User: The target is replication terminator protein: MSVRPITDTLRLLDGGAFMDRCSDELAALVKAVEGTGKSGKLSITLALKTVGNGAVQITPTVAAAVPEPKPDTTLLWATVEGNLVVDNPAQQKLDLRQVDTRPAELRTAS
The starting minibinder is: SDDDDDEYEFTREIEAPRGAGEVLILTIRVKVDGGPSESEIERAESLLDALEDFLLELAEELS

Here is the predicted structure of the unmutated complex.
Amino acid sequence: MSVRPITDTLRLLDGGAFMDRCSDELAALVKAVEGTGKSGKLSITLALKTVGNGAVQITPTVAAAVPEPKPDTTLLWATVEGNLVVDNPAQQKLDLRQVDTRPAELRTAS
Amino acid sequence: SDDDDDEYEFTREIEAPRGAGEVLILTIRVKVDGGPSESEIERAESLLDALEDFLLELAEELS
Repeated sequence: MSVRPITDTLRLLDGGAFMDRCSDELAALVKAVEGTGKSGKLSITLALKTVGNGAVQITPTVAAAVPEPKPDTTLLWATVEGNLVVDNPAQQKLDLRQVDTRPAELRTAS
Repeated sequence: SDDDDDEYEFTREIEAPRGAGEVLILTIRVKVDGGPSESEIERAESLLDALEDFLLELAEELS
């Protein structure tokens, strides 16, 4: 045989796992792009090193930058004990702003 | 010395559109240690071509 298809060489890499990983990563990336509406990236590197006597060492690397959904912002209220709760303890007073007579506690409000 | 500066890199970056302006970016790198000969250059370019074709065909089938 005087010429061998390069695709046969790719299938030999990492005992066949390299091509499987490329397929799996690309499929996952396509689904993530479609599901999030964000762009994604697949990066493949083949490092070739001639190691003498006509032998070539190939080291494959596959990496994906998979887009993820942006998390929602969560609004929590701090209690006087320092806990964070999902309901404002003073819910009926949410629209009111009261002037506080404790001036030492006004460091961030103005 | 670190001989990393003698490494040669052949790179392709392909953008596969996925509809409403989103893209799938495919980056393929073939790195060759040392100063590549003509046959090593041809090998690197063949690997780039084969990977590009494979990835584009697969991405098209998945769309």
How does it sit?

Advisor: Its second strand pairs with the target strand from G40 to L48, while its helix covers a hydrophobic surface including target I6, L10, M19 and L26. All structures and binding effects here are computed, not measured.

User: Binder E22 touches target G37 and K38, while T27, R29 and K31 pair with the target strand. How would you classify E22A+T27V+R29T+K31E?

Advisor: Predicted binding is greatly decreased. Strand pairing survives, but binder R18 loses target V30, V33 and its salt bridge to E34. No single swap can be blamed.

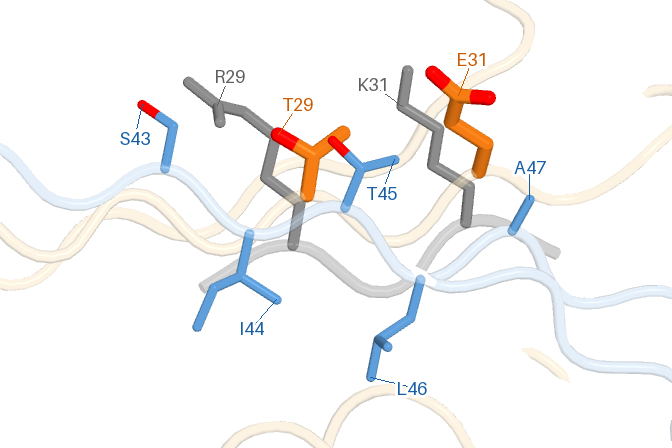
R29T+K31E beside target S43 to A47, with old side chains gray, new ones orange and target residues blue. Dashes in these pictures mark polar contacts in a single prediction; the discussion ignores those that don't recur across predictions.

User: Binder L47 rests against target I6, L10, L46 and L48. Does L47F reduce affinity?

Advisor: Yes, predicted affinity falls. The ring adds target T9, but binder L51 loses target F18, so it may disturb its neighbours in this sequence.

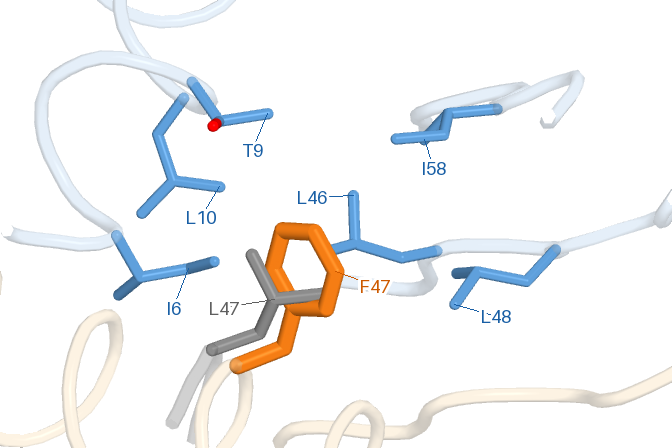
L47F among target I6, T9, L10, L46, L48 and I58.

User: Binder V32 grazes target L48. Characterise the effect of V32I.

Advisor: Neutral: modelled binding is about the same. Isoleucine also only skims that leucine, and the starting design remains the parent sequence.

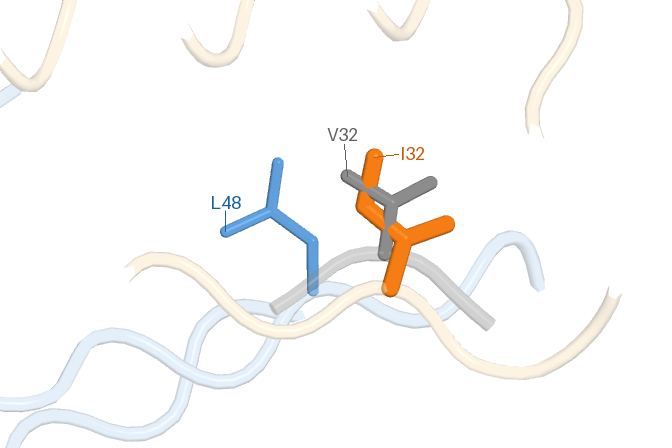
V32I beside target L48.

User: Should I expect E22K+I28L+R29F to boost binding? The old residues meet the target's G37–K38 loop, brush its I44 and touch its T45, respectively.

Advisor: No, expect a steep decline. No reliable pose emerges, so contacts cannot explain it.

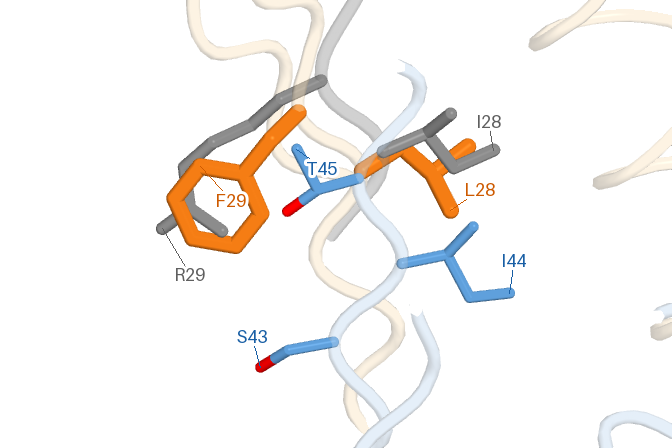
I28L+R29F near target S43, I44 and T45.

User: Binder L26 touches target L42, F54 covers target M19, and A59 grazes target L26. Classify L26Y+F54L+A59P.

Advisor: Predicted binding is sharply decreased. Binder L54 hardly reaches target M19, and the helix loses target S23 and V30. Proline may distort the helix, though its effect isn't isolated.

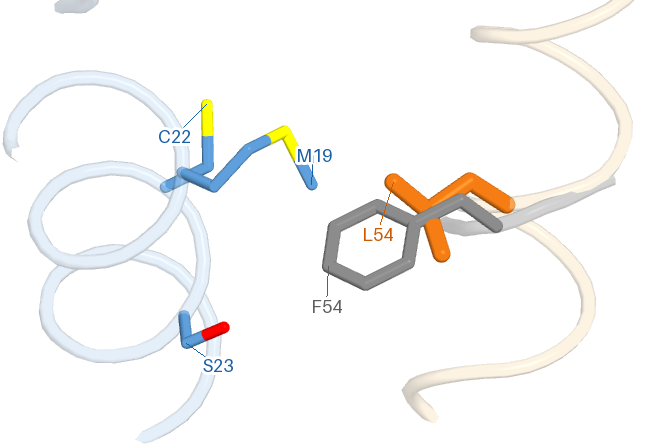
F54L near target M19, C22 and S23.

User: Binder S46 brushes target I6, L51 meets target L10, F18 and L46, and L62 meets target L26, A27 and V30. Does S46G+L51V+L62I reduce affinity?

Advisor: No, predicted affinity holds about level. I62 keeps the same partners and V51 touches target L10 and I44, apparently preserving enough hydrophobic cover. The parent sequence stays.

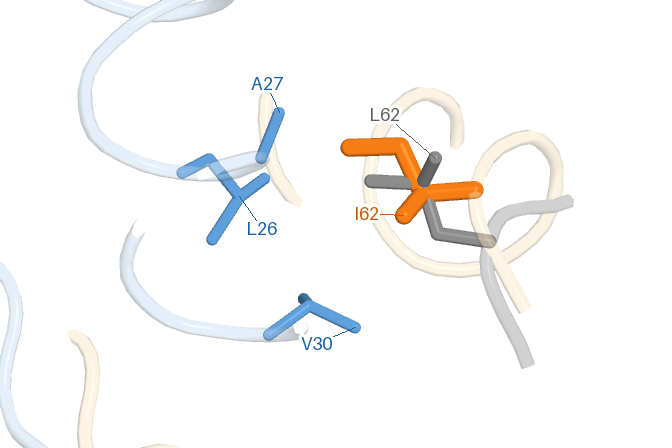
L62I against target L26, A27 and V30.

User: Binder D33 pairs with target L48, while L47, L51 and L55 cover target residues including L10, I44 and L46. Characterise D33E+L47Y+L51F+L55T.

Advisor: Very unfavourable in the prediction, with no dependable pose. Two added rings and a polar threonine may fit that hydrophobic surface poorly.

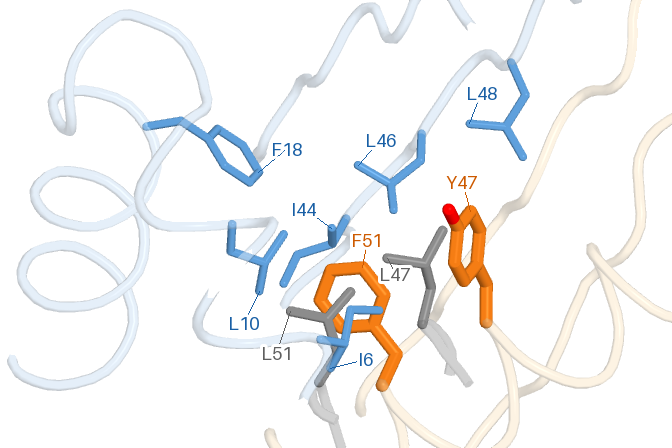
L47Y+L51F among target I6, L10, F18 and L46.

User: Binder L24 touches target L26 and L29, I25 pairs with target G40 and L42, and L47 sits by target I6. Should L24F+I25L+L47Q boost binding?

Advisor: No, expect a large drop. The placement is uncertain, but putting polar glutamine among hydrophobic side chains is a plausible cost.

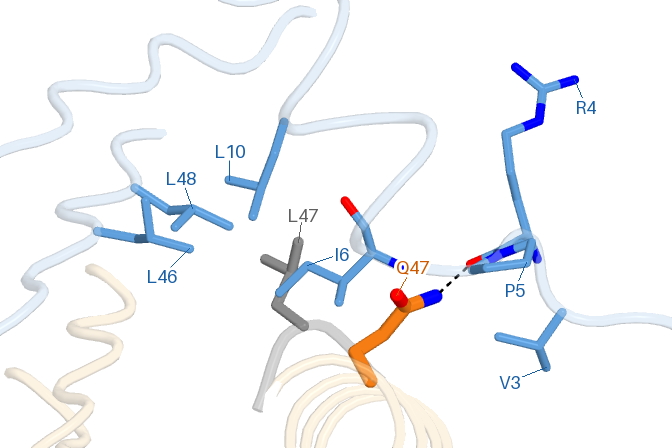
L47Q near target I6, L10, L46 and L48.

User: Binder E22 lies against the target loop, binder L26 touches target L42, and I28 skims target I44. Classify E22P+L26I+I28K.

Advisor: Predicted binding is decreased. P22 adds target V33, but I26 only grazes target L42, and binder R18 loses its hold on the target helix. Those losses may outweigh the gains.

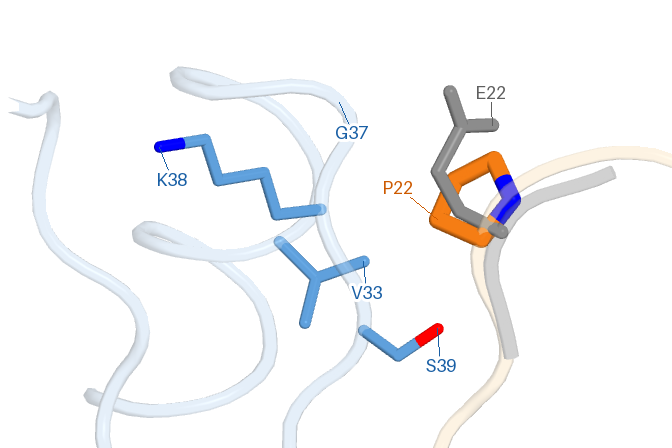
E22P beside target V33, G37, K38 and S39.

User: Does E22D+I28K+F54Y+S63T reduce affinity? The first three positions sit by target K38, I44 and M19, while S63 has no stable partner.

Advisor: Yes, computed affinity drops. D22 loses target K38, binder R18 loses target V30 and V33, and binder E40 loses its hydrogen bond to target T50. Both ends of the interface seem to loosen.

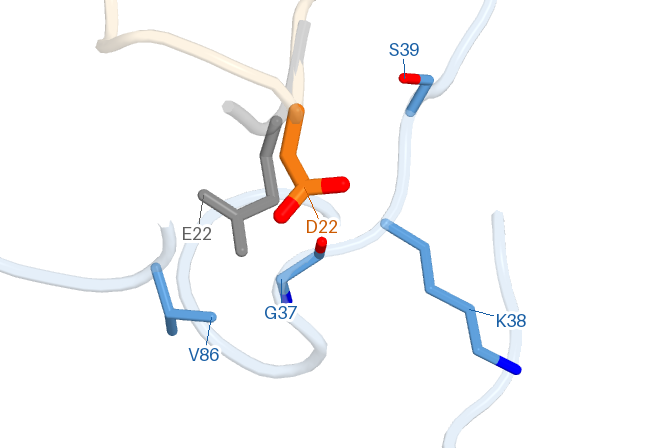
E22D near target G37, K38 and S39, with the old binder laid onto the new pose.

User: Binder L24 touches target L26 and L29, T27 pairs with target L42 and I44, and A50 meets target I6. Characterise L24I+T27V+A50G.

Advisor: Favourable: predicted binding improves, and this variant becomes the parent sequence. I24 adds target V30 and V33, V27 adds target K41 and S43, and G50 makes only faint contact. Isoleucine and valine suit strands, and their wider contacts may explain the shared gain.

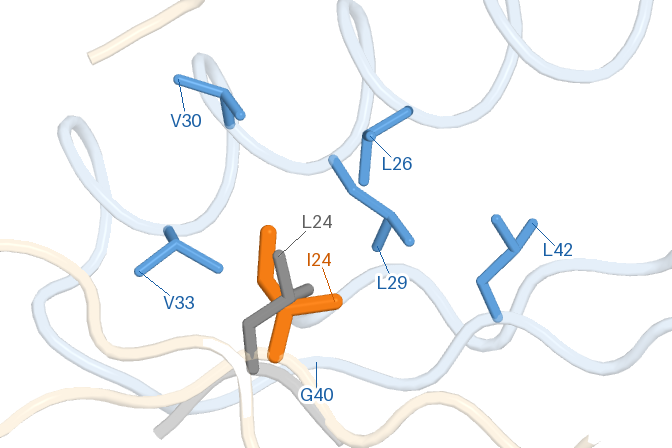
L24I among target L26, L29, V30 and V33.

User: Binder E22 now touches target V33, G37 and K38, K31 pairs with target L46 and L48, and D33 also bonds to the latter. Should I expect a boost from E22A+K31E+D33P?

Advisor: No, expect a severe decline. A22 makes little contact, E31 loses the bond to target L46, and P33 has no steady partner. Proline lacks a backbone NH, so the pairing probably frays.

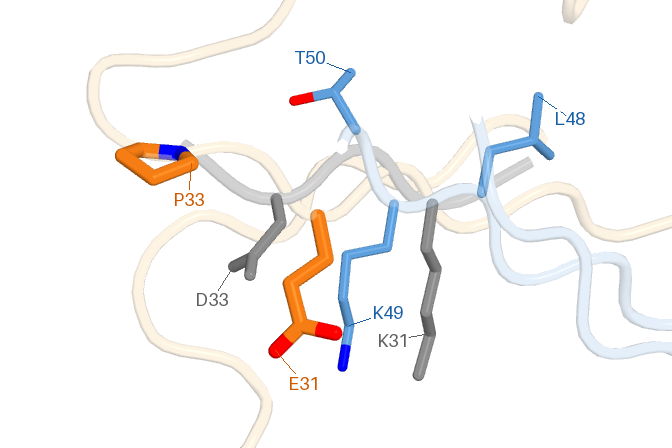
K31E+D33P near target L48, K49 and T50, with the old binder laid onto the new pose.

User: Binder R18 leans on target V30 and V33 and forms a salt bridge with E34. Classify R18M.

Advisor: Predicted binding is increased, and the swap joins the parent sequence. Methionine keeps both valine contacts without the salt bridge, suggesting that hydrophobic cover matters more than charge here. Binder D33 also gains a hydrogen bond to the backbone of target T50.

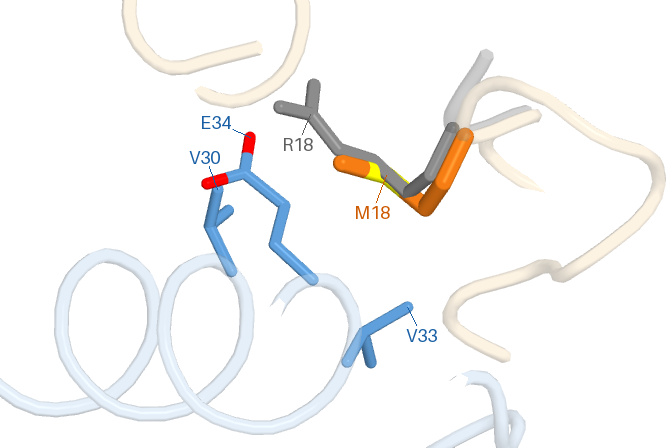
R18M beside target V30, V33 and E34.

User: Binder R29 and K31 flank target T45, L47 touches target I6, L46 and L48, and A59 grazes target L26. Does R29T+K31E+L47F+A59I reduce affinity?

Advisor: No, it raises predicted affinity, and all four swaps enter the parent sequence. F47 adds target T9, L10 and I58, E31 adds target A47, and I59 settles against target L26. Fuller hydrophobic contact probably helps. Three of these swaps appear in earlier losing variants, so context seems to matter, and none earns the credit alone.

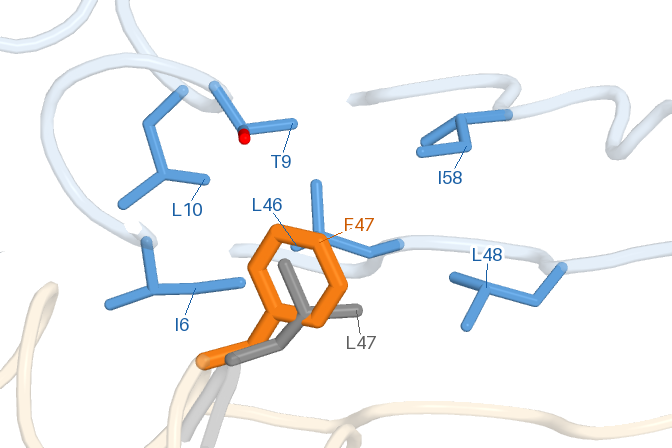
L47F among target I6, T9, L10 and I58.

User: Binder E22 meets target G37 and K38, V32 skims target L48, and L62 touches target A27 and V30. Characterise E22L+V32I+L62V.

Advisor: Strongly unfavourable: modelled binding suffers. The swapped residues keep or add partners, but binder V30, F47 and L51 lose target L48, L10 and F18, respectively, which suggests a disturbed core.

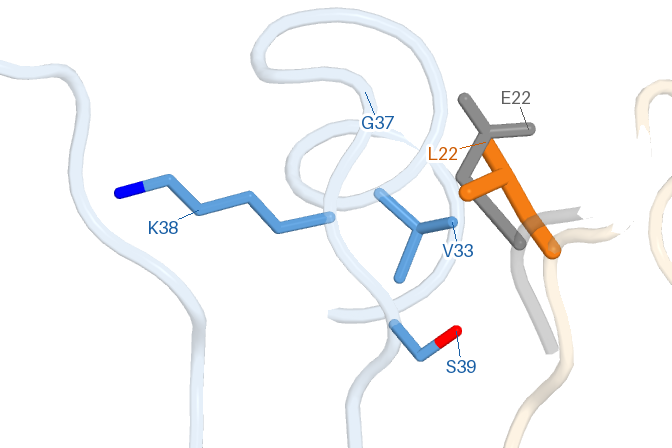
E22L beside target V33, G37 and K38.

User: Binder D3 has no regular partner, I25 pairs with target G40 and L42, and D33 with target L48. Should D3N+I25P+D33P boost binding?

Advisor: No, expect a decline. The backbone bonds to target G40 and L48 disappear, probably because proline cannot donate them.

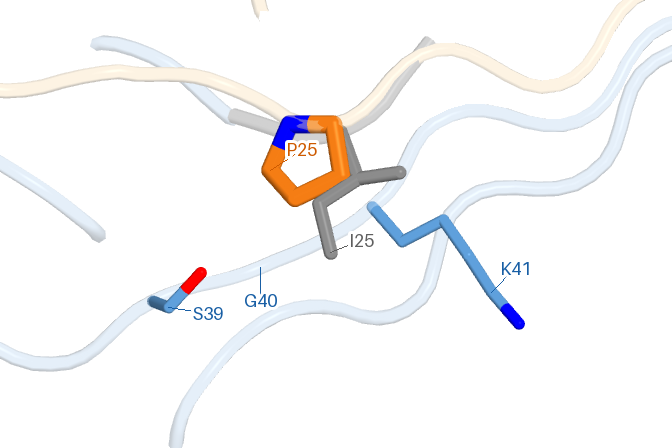
I25P beside target S39, G40 and K41.

User: Binder E31 touches target T45 and A47, F47 fills the patch around target L10, L58 meets target S23 and L26, and E57 has no lasting contact. Classify E31D+F47Y+E57R+L58F.

Advisor: Predicted binding is decreased. D31 keeps only its backbone bonds, Y47 loses target L10 and I58, and F58 loses target S23. Aspartate may be too short, and tyrosine's hydroxyl too polar for that patch.

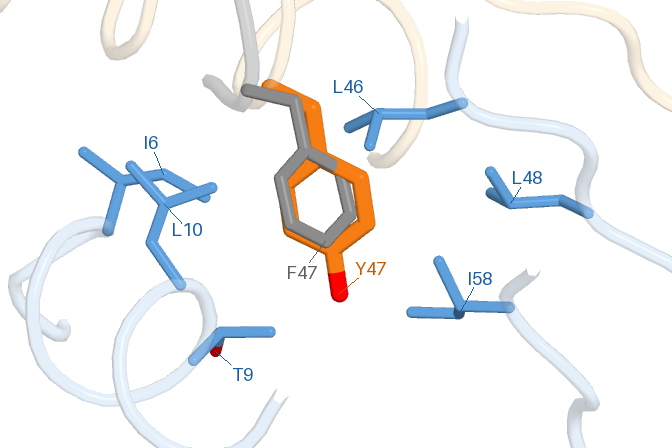
F47Y among target I6, T9, L10 and I58.

User: Binder V27, V30 and I59 touch target K41, L48 and L26, respectively. Does V27I+V30H+I59F reduce affinity?

Advisor: Yes, predicted affinity falls steeply. Without a trustworthy pose, crowding by the larger side chains is only a guess.

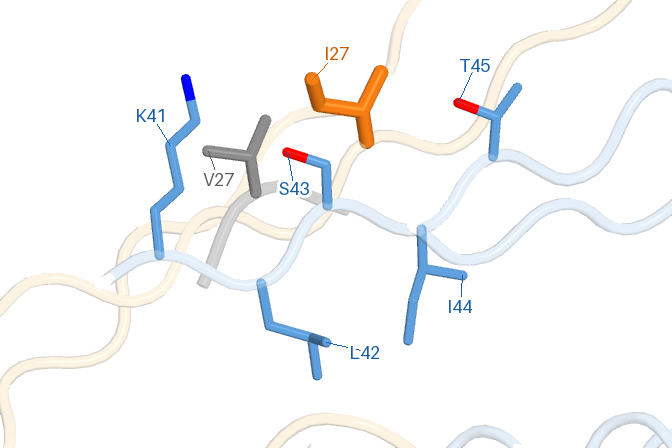
V27I near target K41 to T45, with the variant laid onto the earlier design's pose.

User: Binder V30 touches target L48, V32 brushes it, E31 meets target T45 and A47, and F54 covers target M19. Should I expect V30K+E31D+V32I+F54L to help?

Advisor: No, expect much weaker binding. No convincing pose is found, though a charged lysine beside target L48 could be costly.

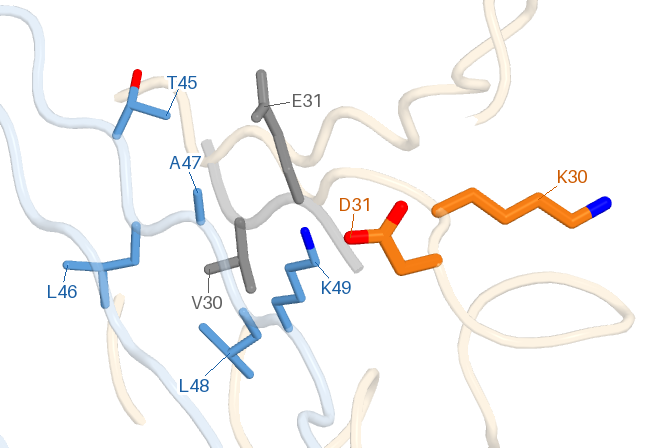
V30K+E31D near target T45 to K49, with the variant laid onto the earlier design's pose.

User: Which design comes out best overall?

Advisor: The one carrying R18M+L24I+T27V+R29T+K31E+L47F+A50G+A59I, predicted to bind far better than the start: SDDDDDEYEFTREIEAPMGAGEVIILVITVEVDGGPSESEIERAESFLDGLEDFLLELIEELS

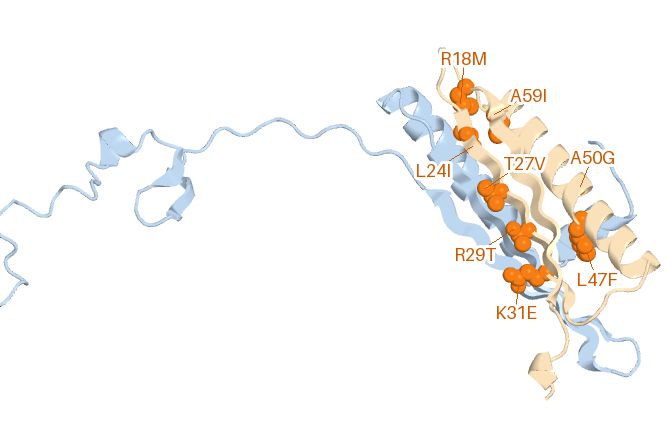
The final complex, target pale blue and binder pale orange, with side chains that differ from the start as orange spheres.

User: What does this target want from a binder?

Advisor: The predictions favour a binder strand, positions 23 to 33, with unbroken backbone pairing to target G40 through L48. In the best design it carries branched I24, V27, T29 and V30, with E31 reaching target T45 and A47.

They also favour hydrophobic cover alongside it: binder M18 and I24 on target V30 and V33, binder F47 and L51 around target L10, binder F54 on target M19, and aliphatic side chains at binder 55, 58, 59 and 62 around target L26 and A27. Only M18 shows a gain in isolation, and F47 is unfavourable alone in the starting design.

They argue against proline in the pairing strand and, less directly, polar side chains at binder 30 or 47 and a shorter side chain at 31 or 54. Every variant replacing binder E22 also fares worse, though always alongside other swaps.